# Designing an antibody Fv against an ArsR family regulator

The target is an ArsR family transcriptional regulator from Pseudomonadota.

Target sequence: MQTEPQLQEVLHALANRHRLMIIRWLADPKAHFPIQRDGDLTEDGVCVSFITDKTGLSQPTVTTHMQVLAKAGLVIPTRIKNWVYYRLNDAVAEQFLGELGALLRRS

Starting Fv, numbered sequentially along each chain: VH: QVQLQETGGGLVQPGGSMKISCVTSGFTLSKYWMSWVRQSPGKGLEWVAEILNKRHKLTTYYAPSVKGRFTVSRDDSQNMVYLQMNNLRAEDTGIYYCAQSSTAIPAMQYWGQGTTVTVSS VL: DIVLTQTPLTLPVSPGQRATISCRASQSLVNEVFNTLNWYQQKPGQPPKLLVHAASKLASGVPARFSGSGSGTDFTLTIHPVEPEDFATYYCQQDDDYPYTFGGGTKLEIK

Computed backbone of the complex, before any changes:
Amino acid sequence: MQTEPQLQEVLHALANRHRLMIIRWLADPKAHFPIQRDGDLTEDGVCVSFITDKTGLSQPTVTTHMQVLAKAGLVIPTRIKNWVYYRLNDAVAEQFLGELGALLRRS
Amino acid sequence: QVQLQETGGGLVQPGGSMKISCVTSGFTLSKYWMSWVRQSPGKGLEWVAEILNKRHKLTTYYAPSVKGRFTVSRDDSQNMVYLQMNNLRAEDTGIYYCAQSSTAIPAMQYWGQGTTVTVSS
Amino acid sequence: DIVLTQTPLTLPVSPGQRATISCRASQSLVNEVFNTLNWYQQKPGQPPKLLVHAASKLASGVPARFSGSGSGTDFTLTIHPVEPEDFATYYCQQDDDYPYTFGGGTKLEIK
Repeated sequence: MQTEPQLQEVLHALANRHRLMIIRWLADPKAHFPIQRDGDLTEDGVCVSFITDKTGLSQPTVTTHMQVLAKAGLVIPTRIKNWVYYRLNDAVAEQFLGELGALLRRS
Repeated sequence: QVQLQETGGGLVQPGGSMKISCVTSGFTLSKYWMSWVRQSPGKGLEWVAEILNKRHKLTTYYAPSVKGRFTVSRDDSQNMVYLQMNNLRAEDTGIYYCAQSSTAIPAMQYWGQGTTVTVSS
Repeated sequence: DIVLTQTPLTLPVSPGQRATISCRASQSLVNEVFNTLNWYQQKPGQPPKLLVHAASKLASGVPARFSGSGSGTDFTLTIHPVEPEDFATYYCQQDDDYPYTFGGGTKLEIK
């Protein structure tokens, strides 16, 4: 089952309270973050410094979380000069919801 | 086909000014970032300046060796990138390349053939 | 400024052999999920040509005999097998932090 390993990777990536909160914020970044000087919140994503500030964690800890989310394909990193931005990968999110729904449905 | 061509180089005296240009074709310039890189036998390759596109606020960056003396600009409607060089010094002598980069490939993917700037009395 | 130190300065090899070129950075080039080290090839009278970006990603049209590896401060460009057209100068370059900087170059020479 080629989809089972990918589903497991996404589930693992979401199995952390901080990563769940980060995903919630990235699903609606304009509701959670101020306007950025560089990078558009929607088209480029949220810069790692804003994510760090909102979690209250150290930046190395946030970077580790973002690496887990990116490896699972849940976030798309974009680099503009020295700054890294993350946005939700809508295609992976939709695929995950479909696969999880198929697994759990009785019909 | 991506093409970049630098023009406007030549001989200039110390303290003088010169403006060099990069003519672009084969791509939509407004979607890309553009850099100037120079090369000399004594100093090798040296990144000089960069200008981002309008989507990224046309932000400019400069090497410390040229900041305050050089100005990078662009005219996307004419497919042109410019480098205005003021108060030129002997160490500014070299071959000047323009190069294209983007968020997809931040490295300098395509380069022009270069134009030679010689600063000498 | 981030200093990039390339070794060796000159690398004599025979066609068909393996060439290994090293680049060491004065600080880590890891930026979040990105390795910010690039490799260029330059032949006399020509501009540099991008070979590898993000430490290990081959640029379009670059033959598979080129490969980049490394992370942090230590990076390697490998050419195997070396072909006659590969004799040139190779530069590493970082795009992690302002100002962007290049290594001093490694000249690949026929043995």

The structures here are computed rather than measured, so every effect on binding is a prediction.

## The heavy and light chain loops

Round 1. What happens with VH T103→F, VL E32→Y and VL D95→E? VH T103 touches target T78, and VL D95 forms a salt bridge with target R79. VL E32 lies against target V48 and V84 and hydrogen-bonds to T63 and Y86.

Prediction: The modelled interface deteriorates sharply, leaving no reliable placement. Bulkier side chains may not fit these sites. The starting design remains the running best.

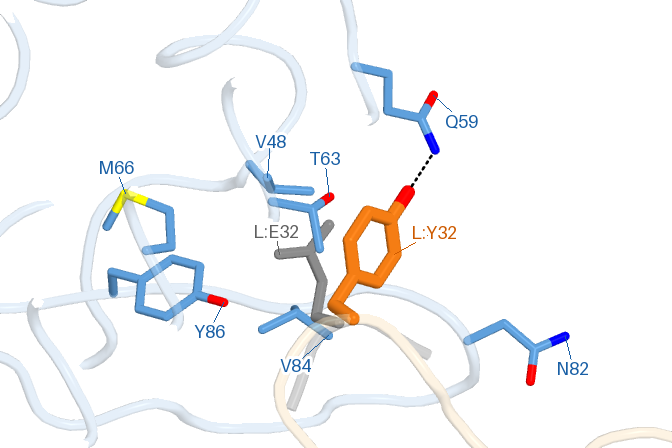
VL E32→Y near target T63, V84 and Y86, with the old side chain gray, the new one orange and target residues blue. Throughout, dashed lines are the polar contacts of just the one model drawn; the description keeps to bonds found in a majority of the models.

Round 2. How do VH H56→N, T103→Q and P106→Q fare? The old residues rest against target I80, T78 and R79, respectively.

Prediction: The modelled interface improves, and all three carry forward. VH Q103 hydrogen-bonds to target D44, and VH Q106 to the backbone of target R79 and K81, while VH N56 only grazes target I80. Glutamine's long, polar side chain probably reaches partners the old residues could not.

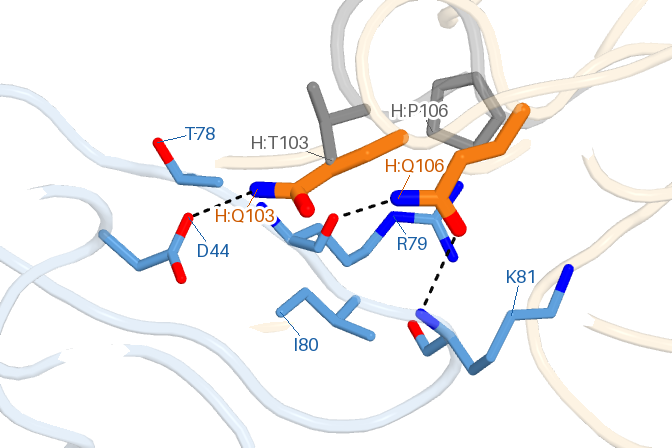
VH T103→Q and P106→Q with target D44, R79 and K81.

Round 3. What follows from VL E32→Q, F34→L and T36→V? VL E32 hydrogen-bonds to target T63 and Y86, VL F34 covers target P77, T78, R79 and V84, and VL T36 touches target R79.

Prediction: The modelled interface deteriorates greatly, and its arrangement becomes uncertain. Although conservative, these substitutions remove a charge, a ring and a hydroxyl, any of which might matter.

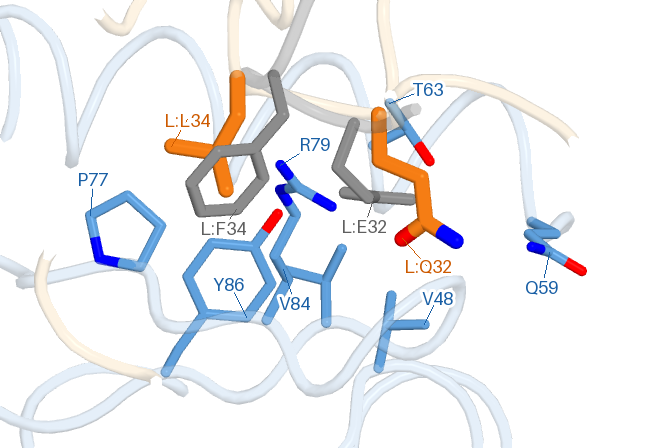
VL E32→Q and F34→L near target T63, P77, V84 and Y86.

Round 4. What about VH E50→Q with VL V33→S and F34→Y? VH E50 pairs with target K81, VL V33 touches target Q67 and P77, and VL F34 spans target P77 to R79.

Prediction: A large deterioration leaves no dependable model of the complex. Neutralizing the salt bridge, or adding hydroxyls at nonpolar contacts, could be responsible.

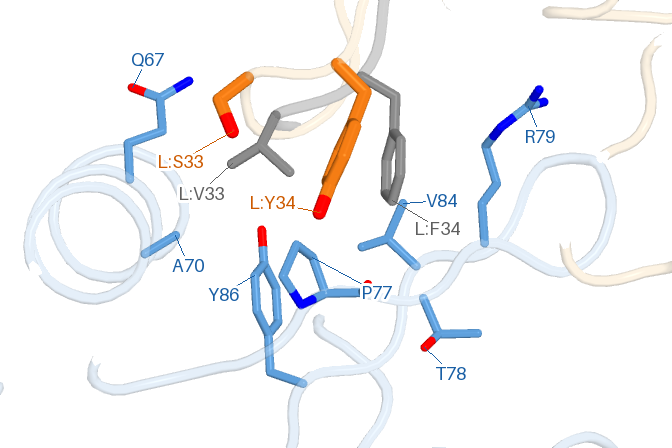
VL F34→Y and V33→S, overlaid on the earlier pose, near target Q67, P77 and V84.

## Around target R79, K81 and N82

Round 5. How does the Fv respond to VH Q103→A, VL N31→K and VL D95→S? The old residues bond to target D44, the N82 backbone and R79, respectively.

Prediction: The modelled interface deteriorates severely, with no trustworthy pose. The shorter side chains probably cannot keep those bonds, and lysine adds positive charge near an already basic stretch.

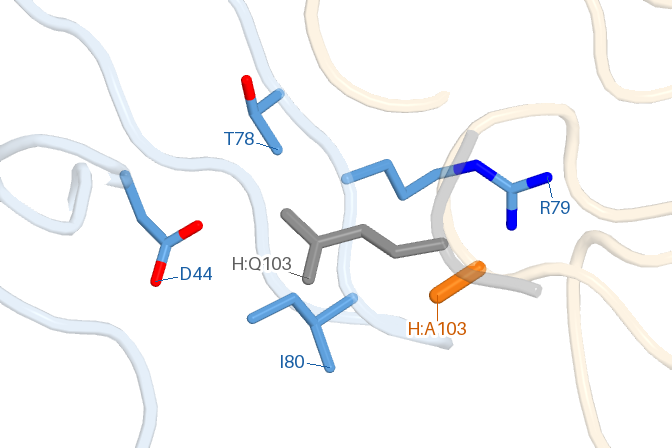
VH Q103→A, overlaid on the earlier pose, near target D44, T78 and I80.

Round 6. What comes of VL V30→T, N31→I and D96→L? VL V30 has no lasting contact, VL N31 hydrogen-bonds to the target N82 backbone, and VL D96 only brushes N82.

Prediction: The modelled interface improves, making this the running best. VL I31 nestles against target N82 and V84, and VL L96 against N82, while VL T30 stays clear. VH Q106 and VL Y98 gain hydrogen bonds to target R79 and K81, respectively, though contacts with target Q67 fade. Nonpolar coverage around N82 plausibly outweighs the losses.

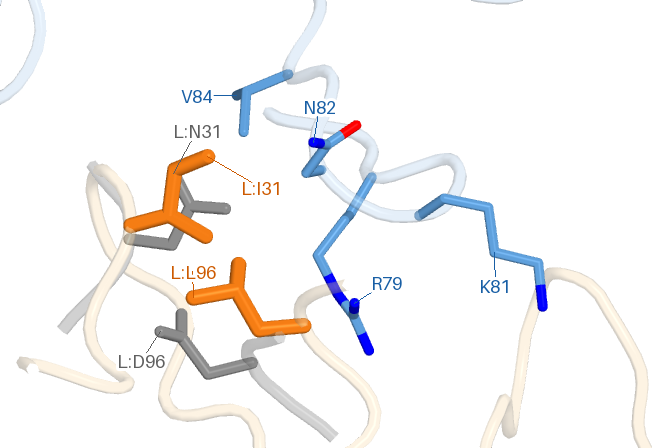
VL N31→I and D96→L beside target N82 and V84.

Round 7. What is the effect of VH L52→R, VL D97→N and VL Y98→D? VH L52 and VL D97 graze target K81 and N82, respectively, while VL Y98 hydrogen-bonds to K81.

Prediction: The modelled interface improves, and these substitutions join the running best. VL N97 hydrogen-bonds to target N82, and VL L96 adds a backbone-to-backbone bond there. VH R52 only skims target D38, I80 and K81, VL D98 makes no lasting contact, and VL Y100 loses its hydrogen bond to K81. Better anchoring of N82 may compensate.

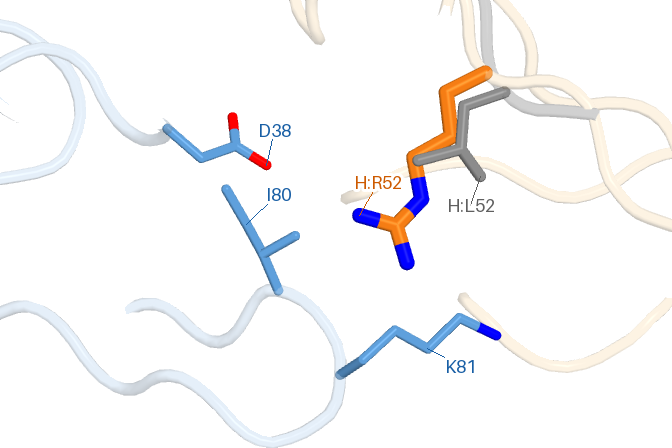
VH L52→R near target D38, I80 and K81.

Round 8. Where do VL I31→N, T36→N and Y100→K lead? VL I31 touches target N82 and V84, VL T36 target R79, and VL Y100 target K81.

Prediction: The modelled interface deteriorates markedly. VL N31 and N36 hydrogen-bond to the target N82 backbone and R79, respectively, but VL K100 makes no lasting contact and VH W33 leaves target K81. The new bonds apparently cannot offset lost packing and a lysine placed near K81.

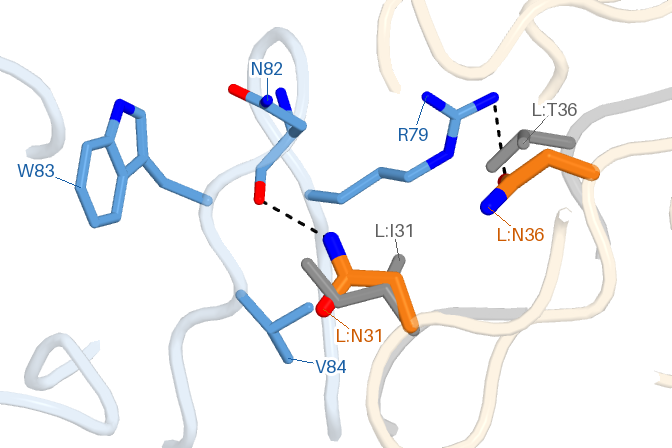
VL I31→N and T36→N with target R79, N82 and V84.

Round 9. What do VH R52→Y, VL D95→W and VL L96→S do? VH R52 skims the target, VL D95 pairs with target R79, and VL L96 holds target N82.

Prediction: The deterioration is large, and the model cannot place the Fv reliably. Trading arginine's acidic partner for a bulky ring is a likely contributor.

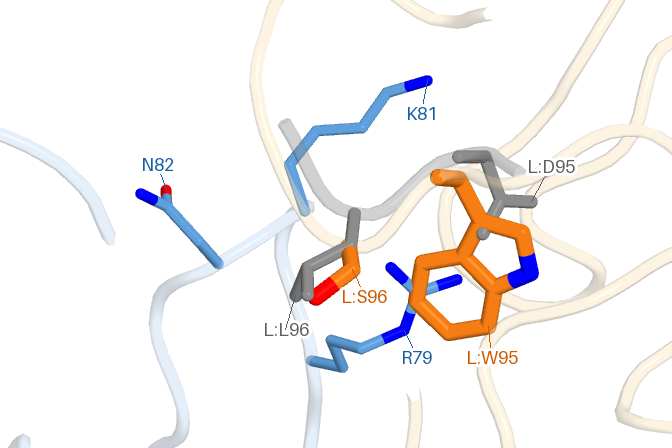
VL D95→W and L96→S, overlaid on the earlier pose, near target R79, K81 and N82.

Round 10. How do VH R52→K, VL I31→P and VL N97→V compare? VH R52 makes glancing contacts, VL I31 covers target N82 and V84, and VL N97 hydrogen-bonds to N82.

Prediction: The modelled interface deteriorates. VH K52 remains peripheral, VL P31 keeps only target V84, VL V97 touches target N82 without bonding, and VL E32 leaves target V48. A looser hold on N82 may explain it.

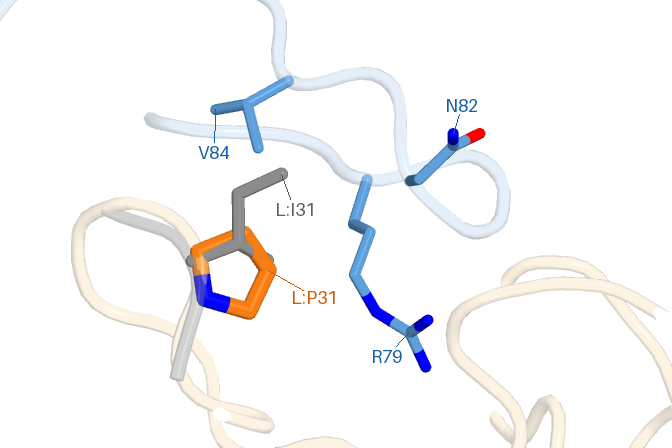
VL I31→P near target R79, N82 and V84.

Round 11. What results from VH R52→F, VH Q106→R and VL I31→F? VH R52 grazes target K81, VH Q106 bonds to target R79 and the K81 backbone, and VL I31 touches target N82 and V84.

Prediction: The modelled interface deteriorates substantially. Both phenylalanines find contacts, but VH R106 sits close to target R79, VH E50 loses its salt bridge, and VH W33 loses target I80 and K81. Repulsion between the arginines probably contributes.

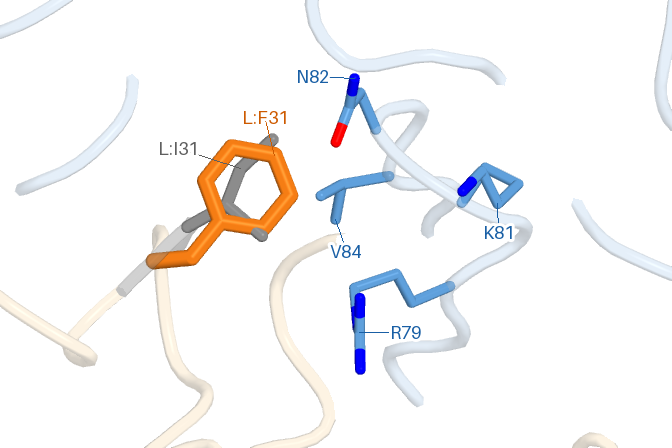
VL I31→F among target R79, N82 and V84.

Round 12. What happens with VH E50→Y, VH R52→H and VL D95→N? VH E50 and VL D95 pair with target K81 and R79, respectively, while VH R52 is peripheral.

Prediction: No credible pose emerges, and the modelled interface deteriorates steeply. Both basic target residues lose their acidic partners, a likely cause.

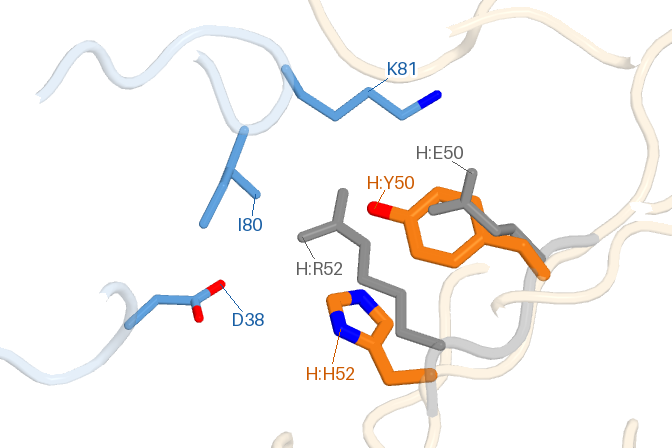
VH R52→H and E50→Y, overlaid on the earlier pose, near target D38, I80 and K81.

Round 13. What follows VH W33→G, VL L96→R and VL N97→M? VH W33 lies against target I80 and K81, and both VL residues bond to target N82.

Prediction: The modelled interface deteriorates greatly. The Fv adopts a different pose, in which none of the new residues keeps a contact. Removing support on both sides of target K81 may unseat it.

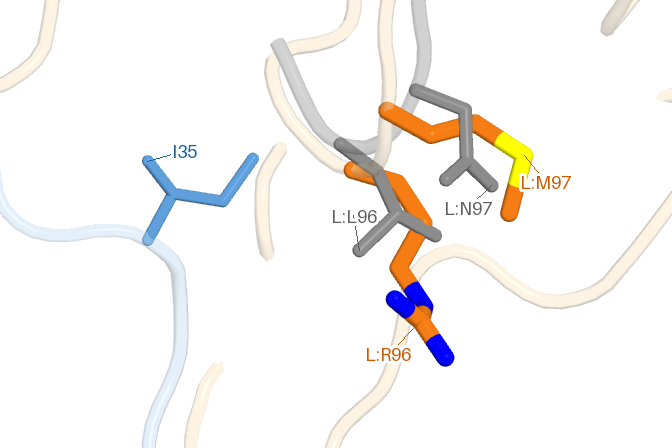
VL L96→R and N97→M near target I35, with the old binder overlaid on the new pose.

## The target strand at P77 and the acidic loop at D44

Round 14. How do VH Q106→A, VL F34→L and VL L96→F fare? VH Q106 bonds to target R79 and K81, VL F34 covers target P77 to R79 and V84, and VL L96 holds target N82.

Prediction: A severe deterioration leaves the pose unresolved. Alanine cannot supply glutamine's side-chain hydrogen bonds, and the other substitutions may disturb the fit.

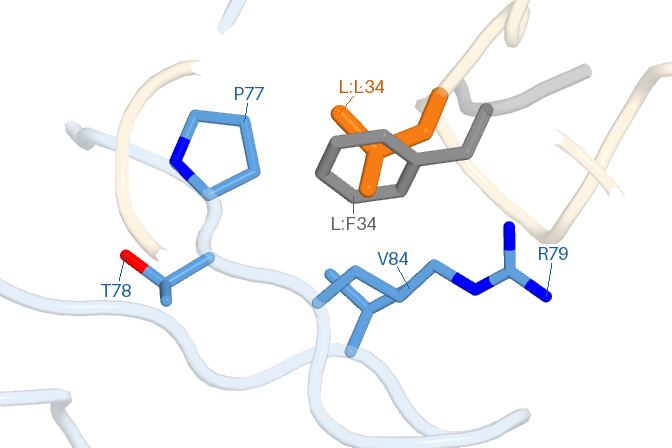
VL F34→L near target P77, T78, R79 and V84.

Round 15. What about VL I31→V, F34→L and Y100→H? VL I31 and F34 share target V84, F34 also spans target P77 to R79, and VL Y100 touches target K81.

Prediction: The modelled interface deteriorates. VL V31 shifts to target R79, VL L34 keeps only target P77 and V84, and VL H100, VH W33 and VH E50 lose target K81. Smaller side chains seem to loosen the fit, despite a new salt bridge between VH K57 and target D38.

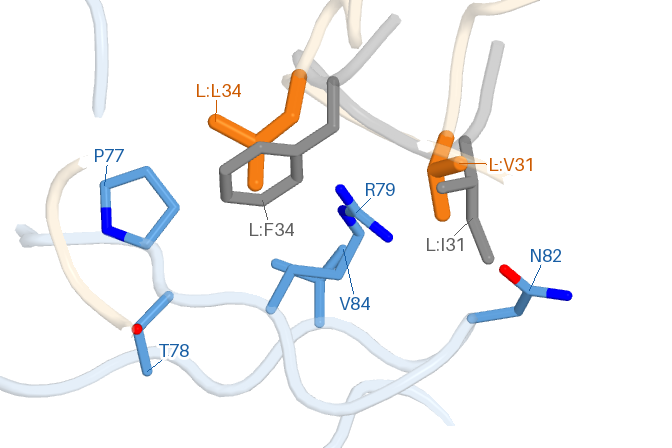
VL F34→L and I31→V near target P77, R79 and V84.

Round 16. What comes of VH R55→P, VL L96→I and VL Y100→H? VH R55 forms salt bridges with target E43 and D44, VL L96 holds target N82, and VL Y100 touches target K81.

Prediction: The modelled interface deteriorates sharply. VL I96 preserves leucine's contacts and VL D98 pairs with target K81, but VH P55 makes no lasting contact and VL H100 only grazes K81. Abandoning the acidic loop probably costs much.

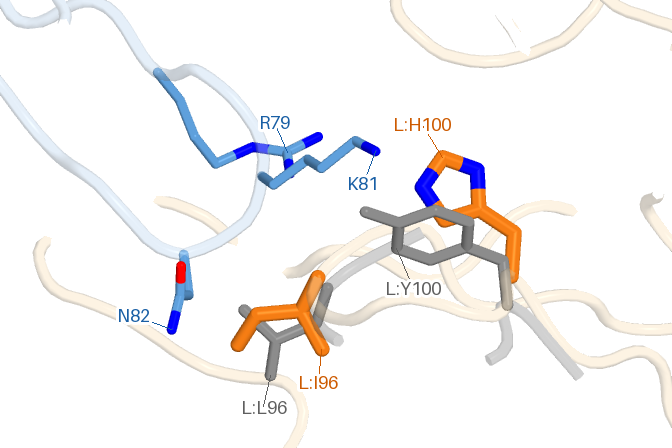
VL L96→I and Y100→H beside target K81 and N82.

Round 17. What do VH R55→Y, VH N56→Y and VL F34→D bring? VH R55 pairs with target E43 and D44, VH N56 brushes target I80, and VL F34 covers target P77 to R79 and V84.

Prediction: Here the modelled interface deteriorates heavily. VH Y56 meets target I80 and VL D34 pairs with target R79, but VH Y55 only skims the acidic loop and VH Q103 loses target D44. These gains apparently cannot replace the arginine's salt bridges and the ring's coverage.

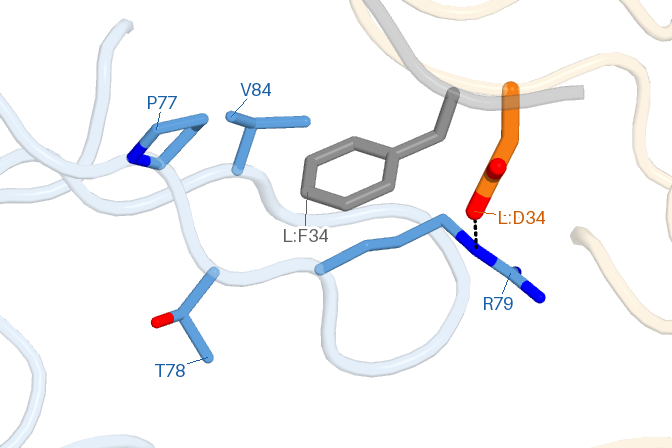
VL F34→D near target P77, T78, R79 and V84.

## What the target wants

The best design overall comes from round 7 and includes the substitutions of rounds 2 and 6. Its modelled interface is confident and greatly improved over the start.

Final Fv: VH: QVQLQETGGGLVQPGGSMKISCVTSGFTLSKYWMSWVRQSPGKGLEWVAEIRNKRNKLTTYYAPSVKGRFTVSRDDSQNMVYLQMNNLRAEDTGIYYCAQSSQAIQAMQYWGQGTTVTVSS VL: DIVLTQTPLTLPVSPGQRATISCRASQSLTIEVFNTLNWYQQKPGQPPKLLVHAASKLASGVPARFSGSGSGTDFTLTIHPVEPEDFATYYCQQDLNDPYTFGGGTKLEIK

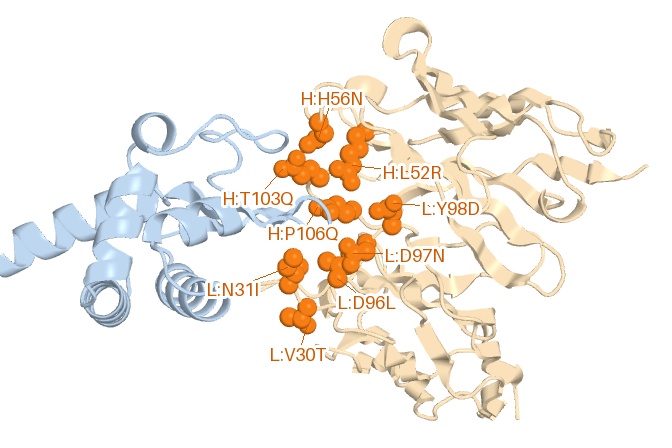
The final complex, with the target pale blue, the binder pale orange and side chains differing from the start as orange spheres.

Substitutions always came in groups, so each position's role is inferred. The predictions favor matched charges: VL D95 for target R79, VH E50 for target K81, and VH R55 for target E43 and D44. They also favor glutamines at VH 103 and 106, reaching target D44 and the R79 to K81 segment, and glutamate at VL 32 for target T63 and Y86.

For packing, they favor aromatic rings at VH W33 and VL Y100 around target K81, and VL F34 across target P77 to R79. Target N82 appears best served by aliphatic VL I31 and L96 alongside the amide of VL N97.

The predictions argue against removing these charges, shrinking these rings, or placing positive side chains beside target R79 and K81.